Computed effects of sequence edits in a 63-residue minibinder against a DUF1934 domain-containing protein

The target is a DUF1934 domain-containing protein from Effusibacillus, and the sequence shown may be one domain of it. Structures and effects alike are computed, not measured: each reported effect rests on how a structure prediction model rates the interface.

Target sequence: MEKIPAKIRIHTRQTLEDGTTHTFTSSHSGFLYQKQTALYLIYQEQGQDESDRIQTTWKLETAQASLIRQGATELRAFFKKGAGDSTTLVTPHGHLPVQFETFRLEQNLSPEGGQLRIGYIMDMAGSVSRMEVEMHVNTDI

Starting minibinder sequence: MLIKLKDGTVILEIKDGVLVLYIDKEGKAWVQFIRDIITPPPDKKEITEEEFEKAVEEYLKKQ

A model of the two together, with the target as the first chain:
């Protein structure tokens, strides 16, 4: 199995209960890797110093996605339209309970790149947000 | 909600996420803001002990 270098751009819109919206973006370098029926996307996330490093792994299938984050933040999350998940965001400074329900999962990634759109309503430690995430993966780097 | 940990860390729920106020091994105070589970870790910011205490006091005043 050959890893395909990729650039990842993530655009997120957060909508609060009062209707206020926040948007934010990030960019990462990583790899795509096809194994059987699943496409894996792996990238590193760097904070201000080495202790803020996180490795992110996505397992992407036609109608569901699994997310694992390891390092300075640890998390396992499962996304499938119409499904909920309960998980814990683990940091060196505390554990945050997270519950969410996925209202959108549009998986249009292939080994040649493309995009992934995820929408979910998230309750993180009592803070409730509507999250809309769009990930663009480019393999012509 | 407010959670105090034994090491002095304070976790504050606010309307757009969670603030984590902590003291590192060198005794410096920090605030970290967490909005989401998918995006990269938010930037942390060094603060003074006075700013740490004020953030907690302001939160408790709103409760």

The site on the target is built mostly from strands. Its middle is greasy, with Leu75, Phe79, Val98, Phe100, Tyr120 and Met122 close together, while Leu96 and Met124 continue the nonpolar surface. More polar residues surround it, among them Thr12, Gln14, His22, Glu45, Asp52, His93 and Ser127. The starting minibinder meets this surface with two strands, the loop between them (residues 14 to 17), and a longer loop running from residue 35 to residue 44.

The first mutant carries three edits to the starting design: Ile11 to Tyr, Ile37 to Trp and Thr39 to Glu. It is a far poorer predicted binder, so the starting design remains the best design so far. In that design, binder Ile11 touches target Leu96, Ile37 fills the greasy middle of the site, and Thr39 lies against Thr12 and Phe24. The model places the mutant without confidence, so its new contacts cannot be read. The larger side chains and the added negative charge may fit poorly here, but the three edits are not separated.

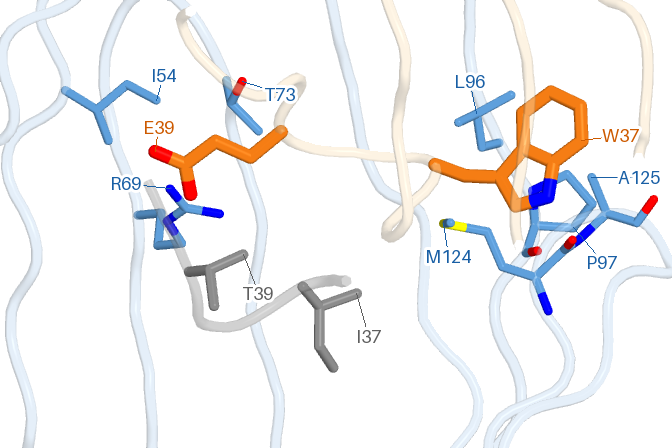
Close-up of Ile37 to Trp and Thr39 to Glu, with the mutant laid onto the earlier design's pose, old side chains gray, new ones orange, and target residues including Arg69, Thr73, Leu96 and Met124 blue. In every panel, a dashed line is a polar contact in that particular model; only those that persist from model to model count as bonds in the text.

Another mutant of the starting design combines Val20 to Ile, Pro41 to Ala and Lys62 to Gln. It is predicted to bind better, and all three edits are carried forward. Ile20 keeps the strand contact with target His93 that Val20 makes. At position 41, in the long loop, Pro lies against Glu45 and Ile54, whereas Ala makes a backbone hydrogen bond to Glu45. Residue 62, in the helix, has no steady target contact in either form. The new hydrogen bond may help, but no single edit can be credited.

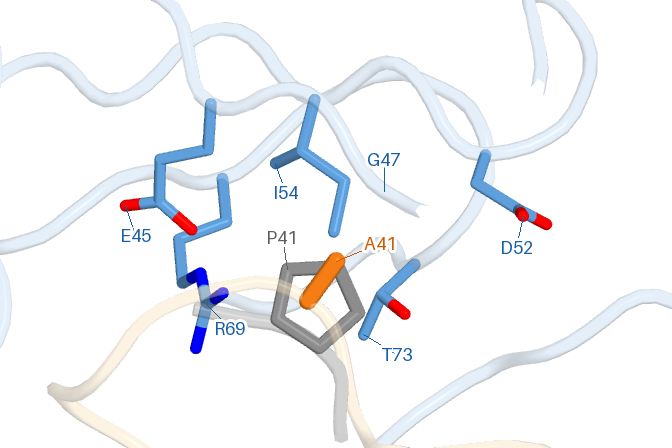
Close-up of Pro41 to Ala, with target residues Glu45, Gly47, Asp52, Ile54, Arg69 and Thr73.

On this new background, one mutant changes Ile37 to Pro. The predicted effect is strongly negative, and the edit is dropped. Ile37 sits in the long loop, surrounded by Leu75, Val98, Phe100, Tyr120 and Met122 of the target. Pro37 keeps the backbone hydrogen bond to Arg69 but loses Leu75, Phe100 and Tyr120, touching Leu89 and Met124 instead. The likely reason is that the smaller, rigid Pro fills the greasy middle less well than Ile does.

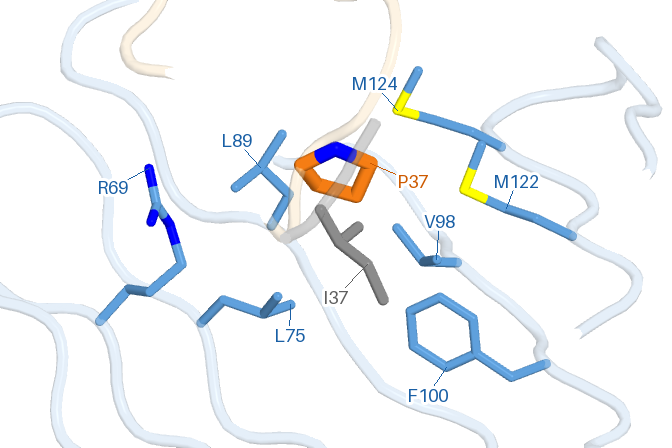
Close-up of Ile37 to Pro, with target residues Arg69, Leu75, Leu89, Val98, Phe100, Met122 and Met124.

Arg35 to Thr is the only edit in another mutant. It is expected to be a weaker binder, so Arg35 stays. Position 35 opens the long loop, and there the long Arg side chain lies along target residues Gln14 and Phe24. Thr is much shorter and makes only glancing contact with them and with Met122, Met124 and Met131. Lost contact area is a reasonable explanation.

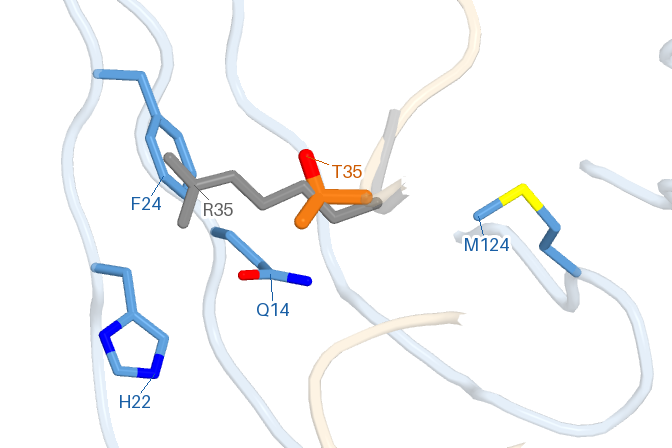
Close-up of Arg35 to Thr, with target residues Gln14, His22, Phe24 and Met124.

Asp16 to Gln, Tyr22 to Thr and Pro42 to Ser are made together in one mutant. It is a poorer predicted binder, and none of the three is kept. Gln16, in the loop between the strands, actually gains: it keeps the backbone hydrogen bond to target Gln14, adds one from its side chain, and reaches His22 as well as Leu16. Thr22, by contrast, hardly meets His93, which Tyr22 covers with its ring. Pro42 has only a slight contact with Thr73, and Ser42 has none. The loss of the aromatic ring may weigh most, though the edits are not tested apart.

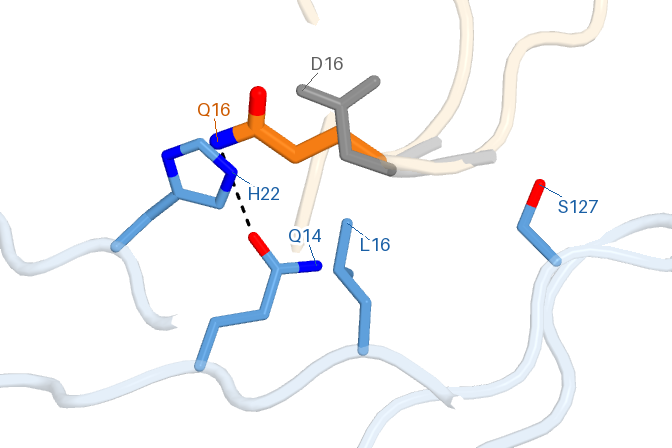
Close-up of Asp16 to Gln, with target residues Gln14, Leu16, His22 and Ser127.

A further mutant brings together Leu5 to Val, Ile11 to Val and Lys15 to Arg. It is a much poorer predicted binder, and the best design so far is unchanged. Arg15 retains the positive charge, the salt bridge with target Asp18 and the backbone hydrogen bond to Ser127, and also touches Leu16. The two strand positions lose ground: Val5 gives up a slight contact with His93 and Gly94, and Val11 only grazes Leu96. The shorter nonpolar side chains are the likelier source of the drop, but the grouping leaves this open.

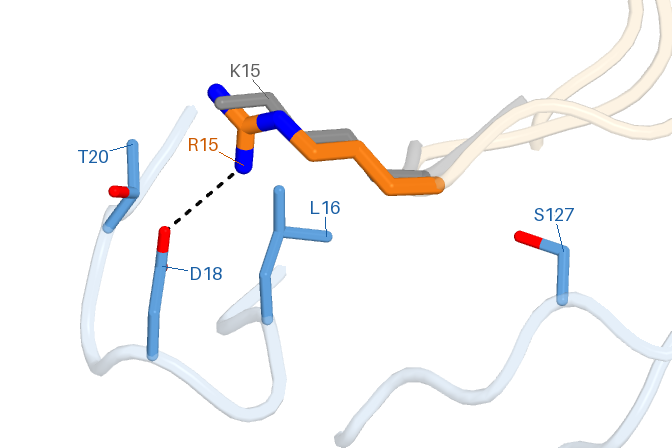
Close-up of Lys15 to Arg, with target residues Leu16, Asp18, Thr20 and Ser127.

Position 35 is edited again, this time from Arg to Phe. This mutant is expected to be a stronger binder, and Phe35 joins the best design so far. Where Arg35 lies on Gln14 and Phe24 of the target, Phe35 rests on Phe24 and Met131. An uncharged aromatic ring probably suits these two nonpolar neighbors better than a charged side chain does. Elsewhere, binder Ile37 now also reaches Phe79, and Thr39 forms a hydrogen bond to Thr12.

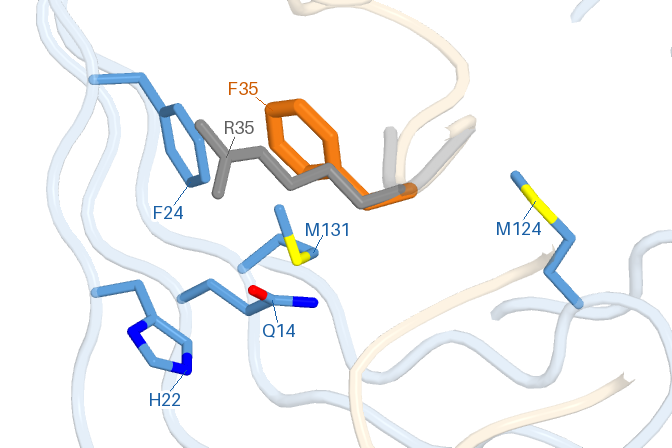
Close-up of Arg35 to Phe, with target residues Gln14, His22, Phe24, Met124 and Met131.

With Phe35 in place, Ile37 to Pro is tried once more. The mutant is again predicted to bind far worse, and Ile37 stays. The backbone hydrogen bond to Arg69 survives, as do contacts with Val98 and Met122, but Leu75, Phe79, Phe100 and Tyr120 are lost in exchange for Leu89 and Met124. The same inference holds as before: Pro is too small to fill this greasy pocket.

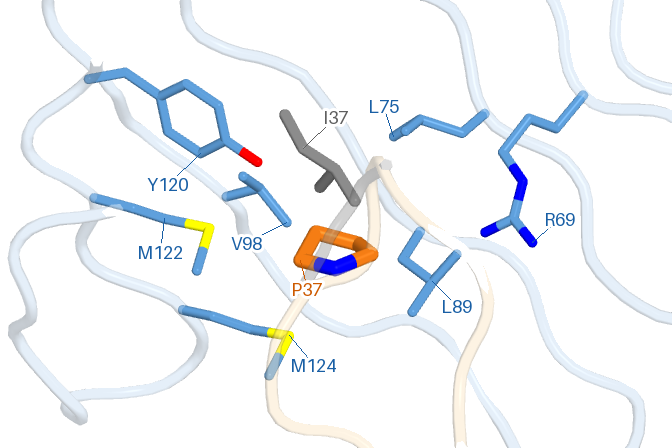
Close-up of Ile37 to Pro in the design carrying Phe35, with target residues Arg69, Leu75, Leu89, Val98, Tyr120, Met122 and Met124.

One mutant joins Ile20 to Val, Ile38 to Thr and Asp43 to Glu. The predicted effect is negative and large, so all three are set aside. Val20 still touches target His93, and Glu43, with the same charge as Asp, still touches Gln48. The clearest change is at position 38, in the long loop: Ile38 lies against Trp58, Phe79, Tyr120 and Val133, while Thr38 loses Phe79 and Val133, meets Leu67, and forms a hydrogen bond to Tyr120. A polar group among nonpolar neighbors may be costly, but the edits are not isolated.

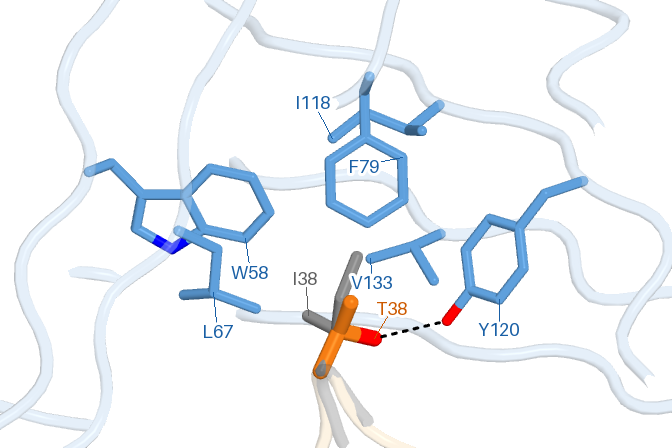
Close-up of Ile38 to Thr, with target residues Trp58, Leu67, Phe79, Ile118, Tyr120 and Val133.

Ile3 to Leu is a single edit in the first strand of the binder. The mutant is predicted to bind about as well as the best design so far, which is kept as it is. Neither side chain has a steady contact with the target, and the two are similar in size and equally nonpolar, so little change is unsurprising.

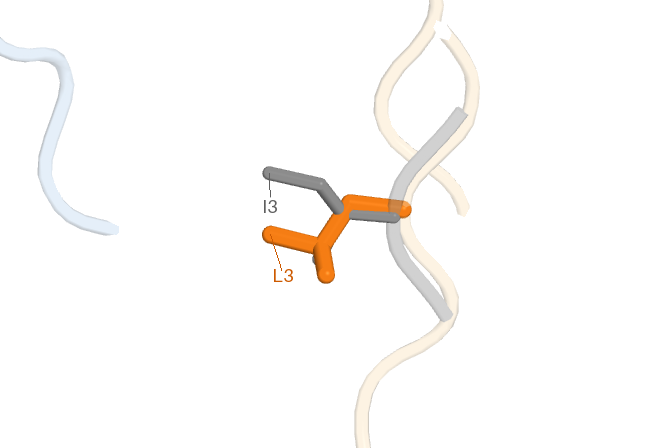
Close-up of Ile3 to Leu, where no target residue is close enough to be drawn.

In another mutant, Ile37 to Trp stands alone. It is a far poorer predicted binder, and Ile37 is retained. The model has no confidence in where this mutant sits, so there are no new contacts to compare with those Ile37 makes to Leu75, Phe79, Val98, Phe100, Tyr120 and Met122. Trp is nonpolar too, so its bulk is the probable problem in a space that Ile already fills.

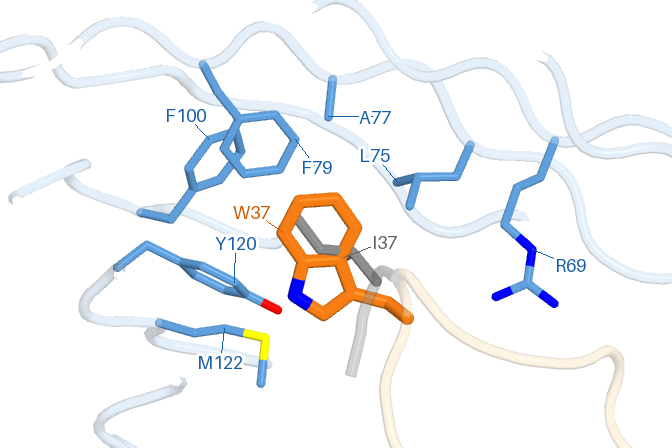
Close-up of Ile37 to Trp, with target residues Arg69, Leu75, Ala77, Phe79, Phe100, Tyr120 and Met122.

Pro40 to Asn changes a residue farther along the same loop. This mutant is expected to be a weaker binder, and Pro40 remains. Pro40 lies against target Glu45, whereas Asn40 hydrogen-bonds to both Glu45 and Arg69. More hydrogen bonds therefore do not bring a better prediction here. Perhaps the polar side chain pays too much in lost contact with water, or the loop loses the stiffness of Pro; the contacts do not settle it.

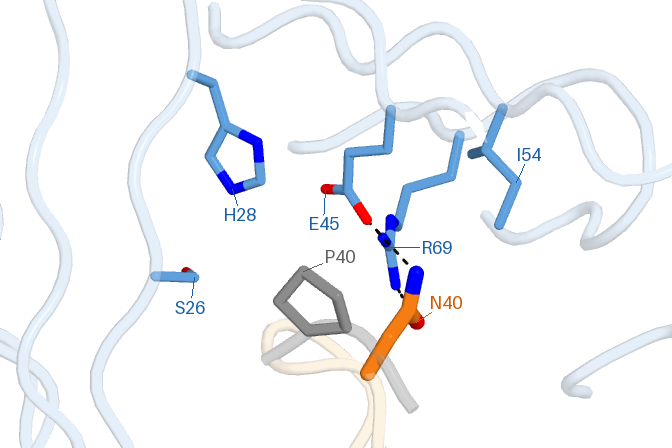
Close-up of Pro40 to Asn, with target residues Ser26, His28, Glu45, Ile54 and Arg69.

Tyr22 to Trp exchanges one aromatic side chain for another on a binder strand. The predicted effect is close to nil, and Tyr22 is kept. Both rings cover target His93, although neighboring Ile20 loses its own contact with that residue. The shared aromatic character plausibly explains the similar result.

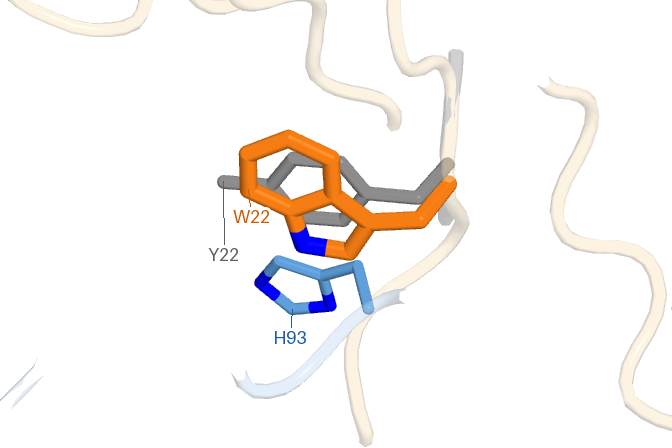
Close-up of Tyr22 to Trp, with target residue His93.

Three edits, Thr9 to Val, Thr39 to Met and Pro40 to His, make up another mutant. It is predicted to bind far worse, and none is carried forward. Val9 makes a fuller contact with target His93 than Thr9 does. Thr39 gives up its hydrogen bond to Thr12, and the longer Met39 spreads over Ile10, Phe24, Thr25 and Ser26. His40 leaves Glu45 for Thr73. The loss of the small, polar Thr39 may contribute, but the combination hides each edit's share.

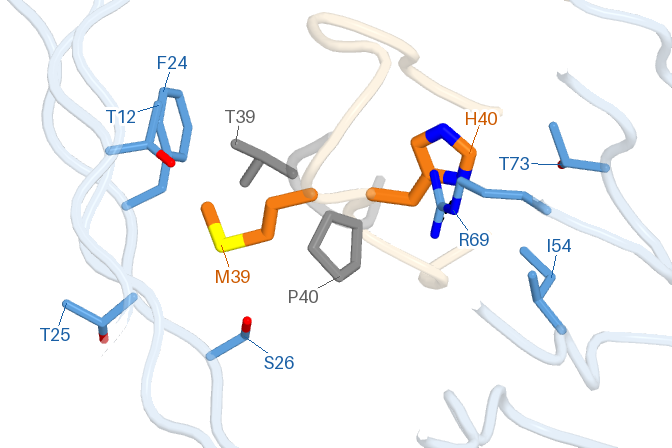
Close-up of Thr39 to Met and Pro40 to His, with target residues Thr12, Phe24, Thr25, Ser26, Ile54, Arg69 and Thr73.

Ile38 to Val is tested by itself. The mutant is predicted to bind about equally well, so Ile38 stays. Val38 touches the same four target residues as Ile38: Trp58, Phe79, Tyr120 and Val133. Both side chains are nonpolar and branched, and the small difference in size seems to be tolerated.

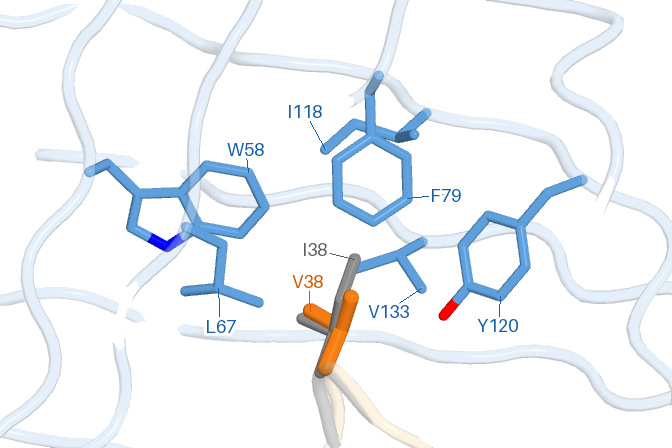
Close-up of Ile38 to Val, with target residues Trp58, Leu67, Phe79, Ile118, Tyr120 and Val133.

Trp30 to Asn alters a strand residue at the edge of the interface. The predicted effect is strongly negative, and Trp30 is kept. Trp30 has only a slight contact with target Gln48, and Asn30 has none, which is too little to explain so large a drop. The large nonpolar ring may matter to the binder's own fold, but the contacts cannot show this.

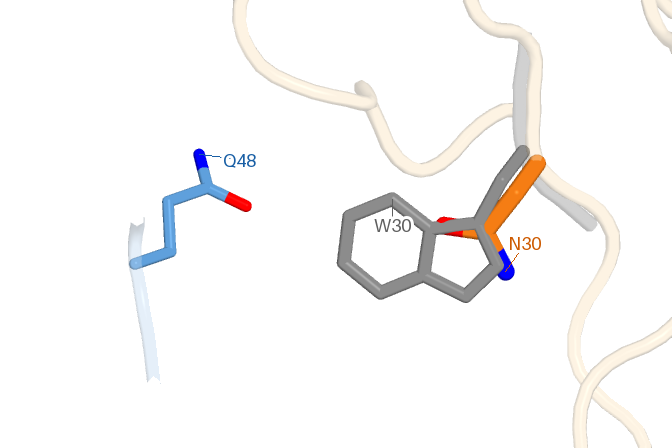
Close-up of Trp30 to Asn, with target residue Gln48.

Phe35 to Pro returns to the start of the long loop. The mutant is a far poorer predicted binder, and Phe35 is retained. Phe35 lies on Phe24 and Met131 of the target; the mutant has no confidently predicted pose, so its replacement contacts are unknown. Pro lacks the aromatic ring and much of the size of Phe, which probably leaves these neighbors poorly covered.

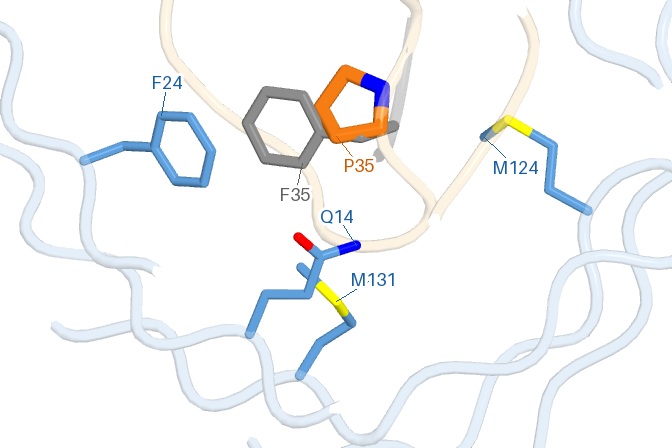
Close-up of Phe35 to Pro, with the mutant laid onto the earlier design's pose and target residues Gln14, Phe24, Met124 and Met131.

The overall best is therefore the design with Val20 to Ile, Pro41 to Ala, Lys62 to Gln and Arg35 to Phe. It is a far better predicted binder than the starting design, and its interface is predicted with confidence.

Final minibinder sequence: MLIKLKDGTVILEIKDGVLILYIDKEGKAWVQFIFDIITPAPDKKEITEEEFEKAVEEYLKQQ

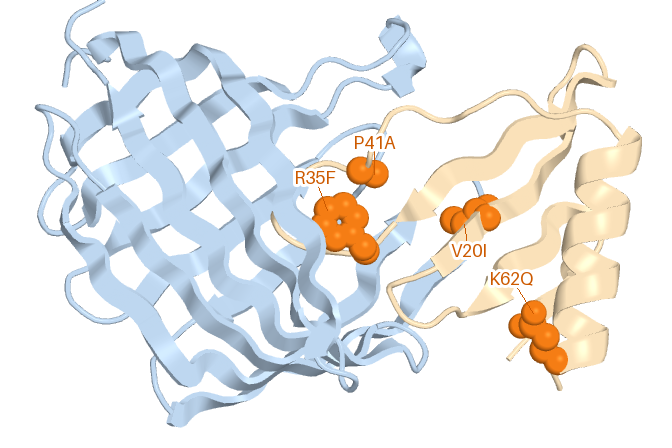
The whole final complex, with the target pale blue, the binder pale orange, and the side chains that differ from the starting design shown as orange spheres.

Taken together, the predictions favor a binder that fills the greasy middle of this target with side chains of the right size. Position 37 carries much of the interface and calls for Ile, against Leu75, Phe79, Val98, Phe100, Tyr120 and Met122; Pro and Trp are both predicted to be much worse there. Position 38 favors a branched nonpolar side chain, Ile or Val. Thr looks unpromising, though it is tested only alongside other edits. Position 35 favors Phe against Phe24 and Met131, with Arg behind it, Thr poorer than Arg, and Pro much poorer than Phe.

Around this core the needs differ. Position 22 favors an aromatic ring over His93, either Tyr or Trp. Position 40 favors Pro over Asn, even though Asn gains hydrogen bonds. Thr39 is best left alone, with its hydrogen bond to Thr12, although Glu and Met are tried there only in groups. Trp30 is also worth keeping, for reasons the contacts do not reveal. The backbone hydrogen bonds from the binder loop at residues 14, 15 and 17 to Ser127 persist in the final design and are sensible to preserve. What the predictions advise against is a poorly sized side chain at position 37, the loss of the ring at position 35, and the assumption that an added polar contact must improve binding.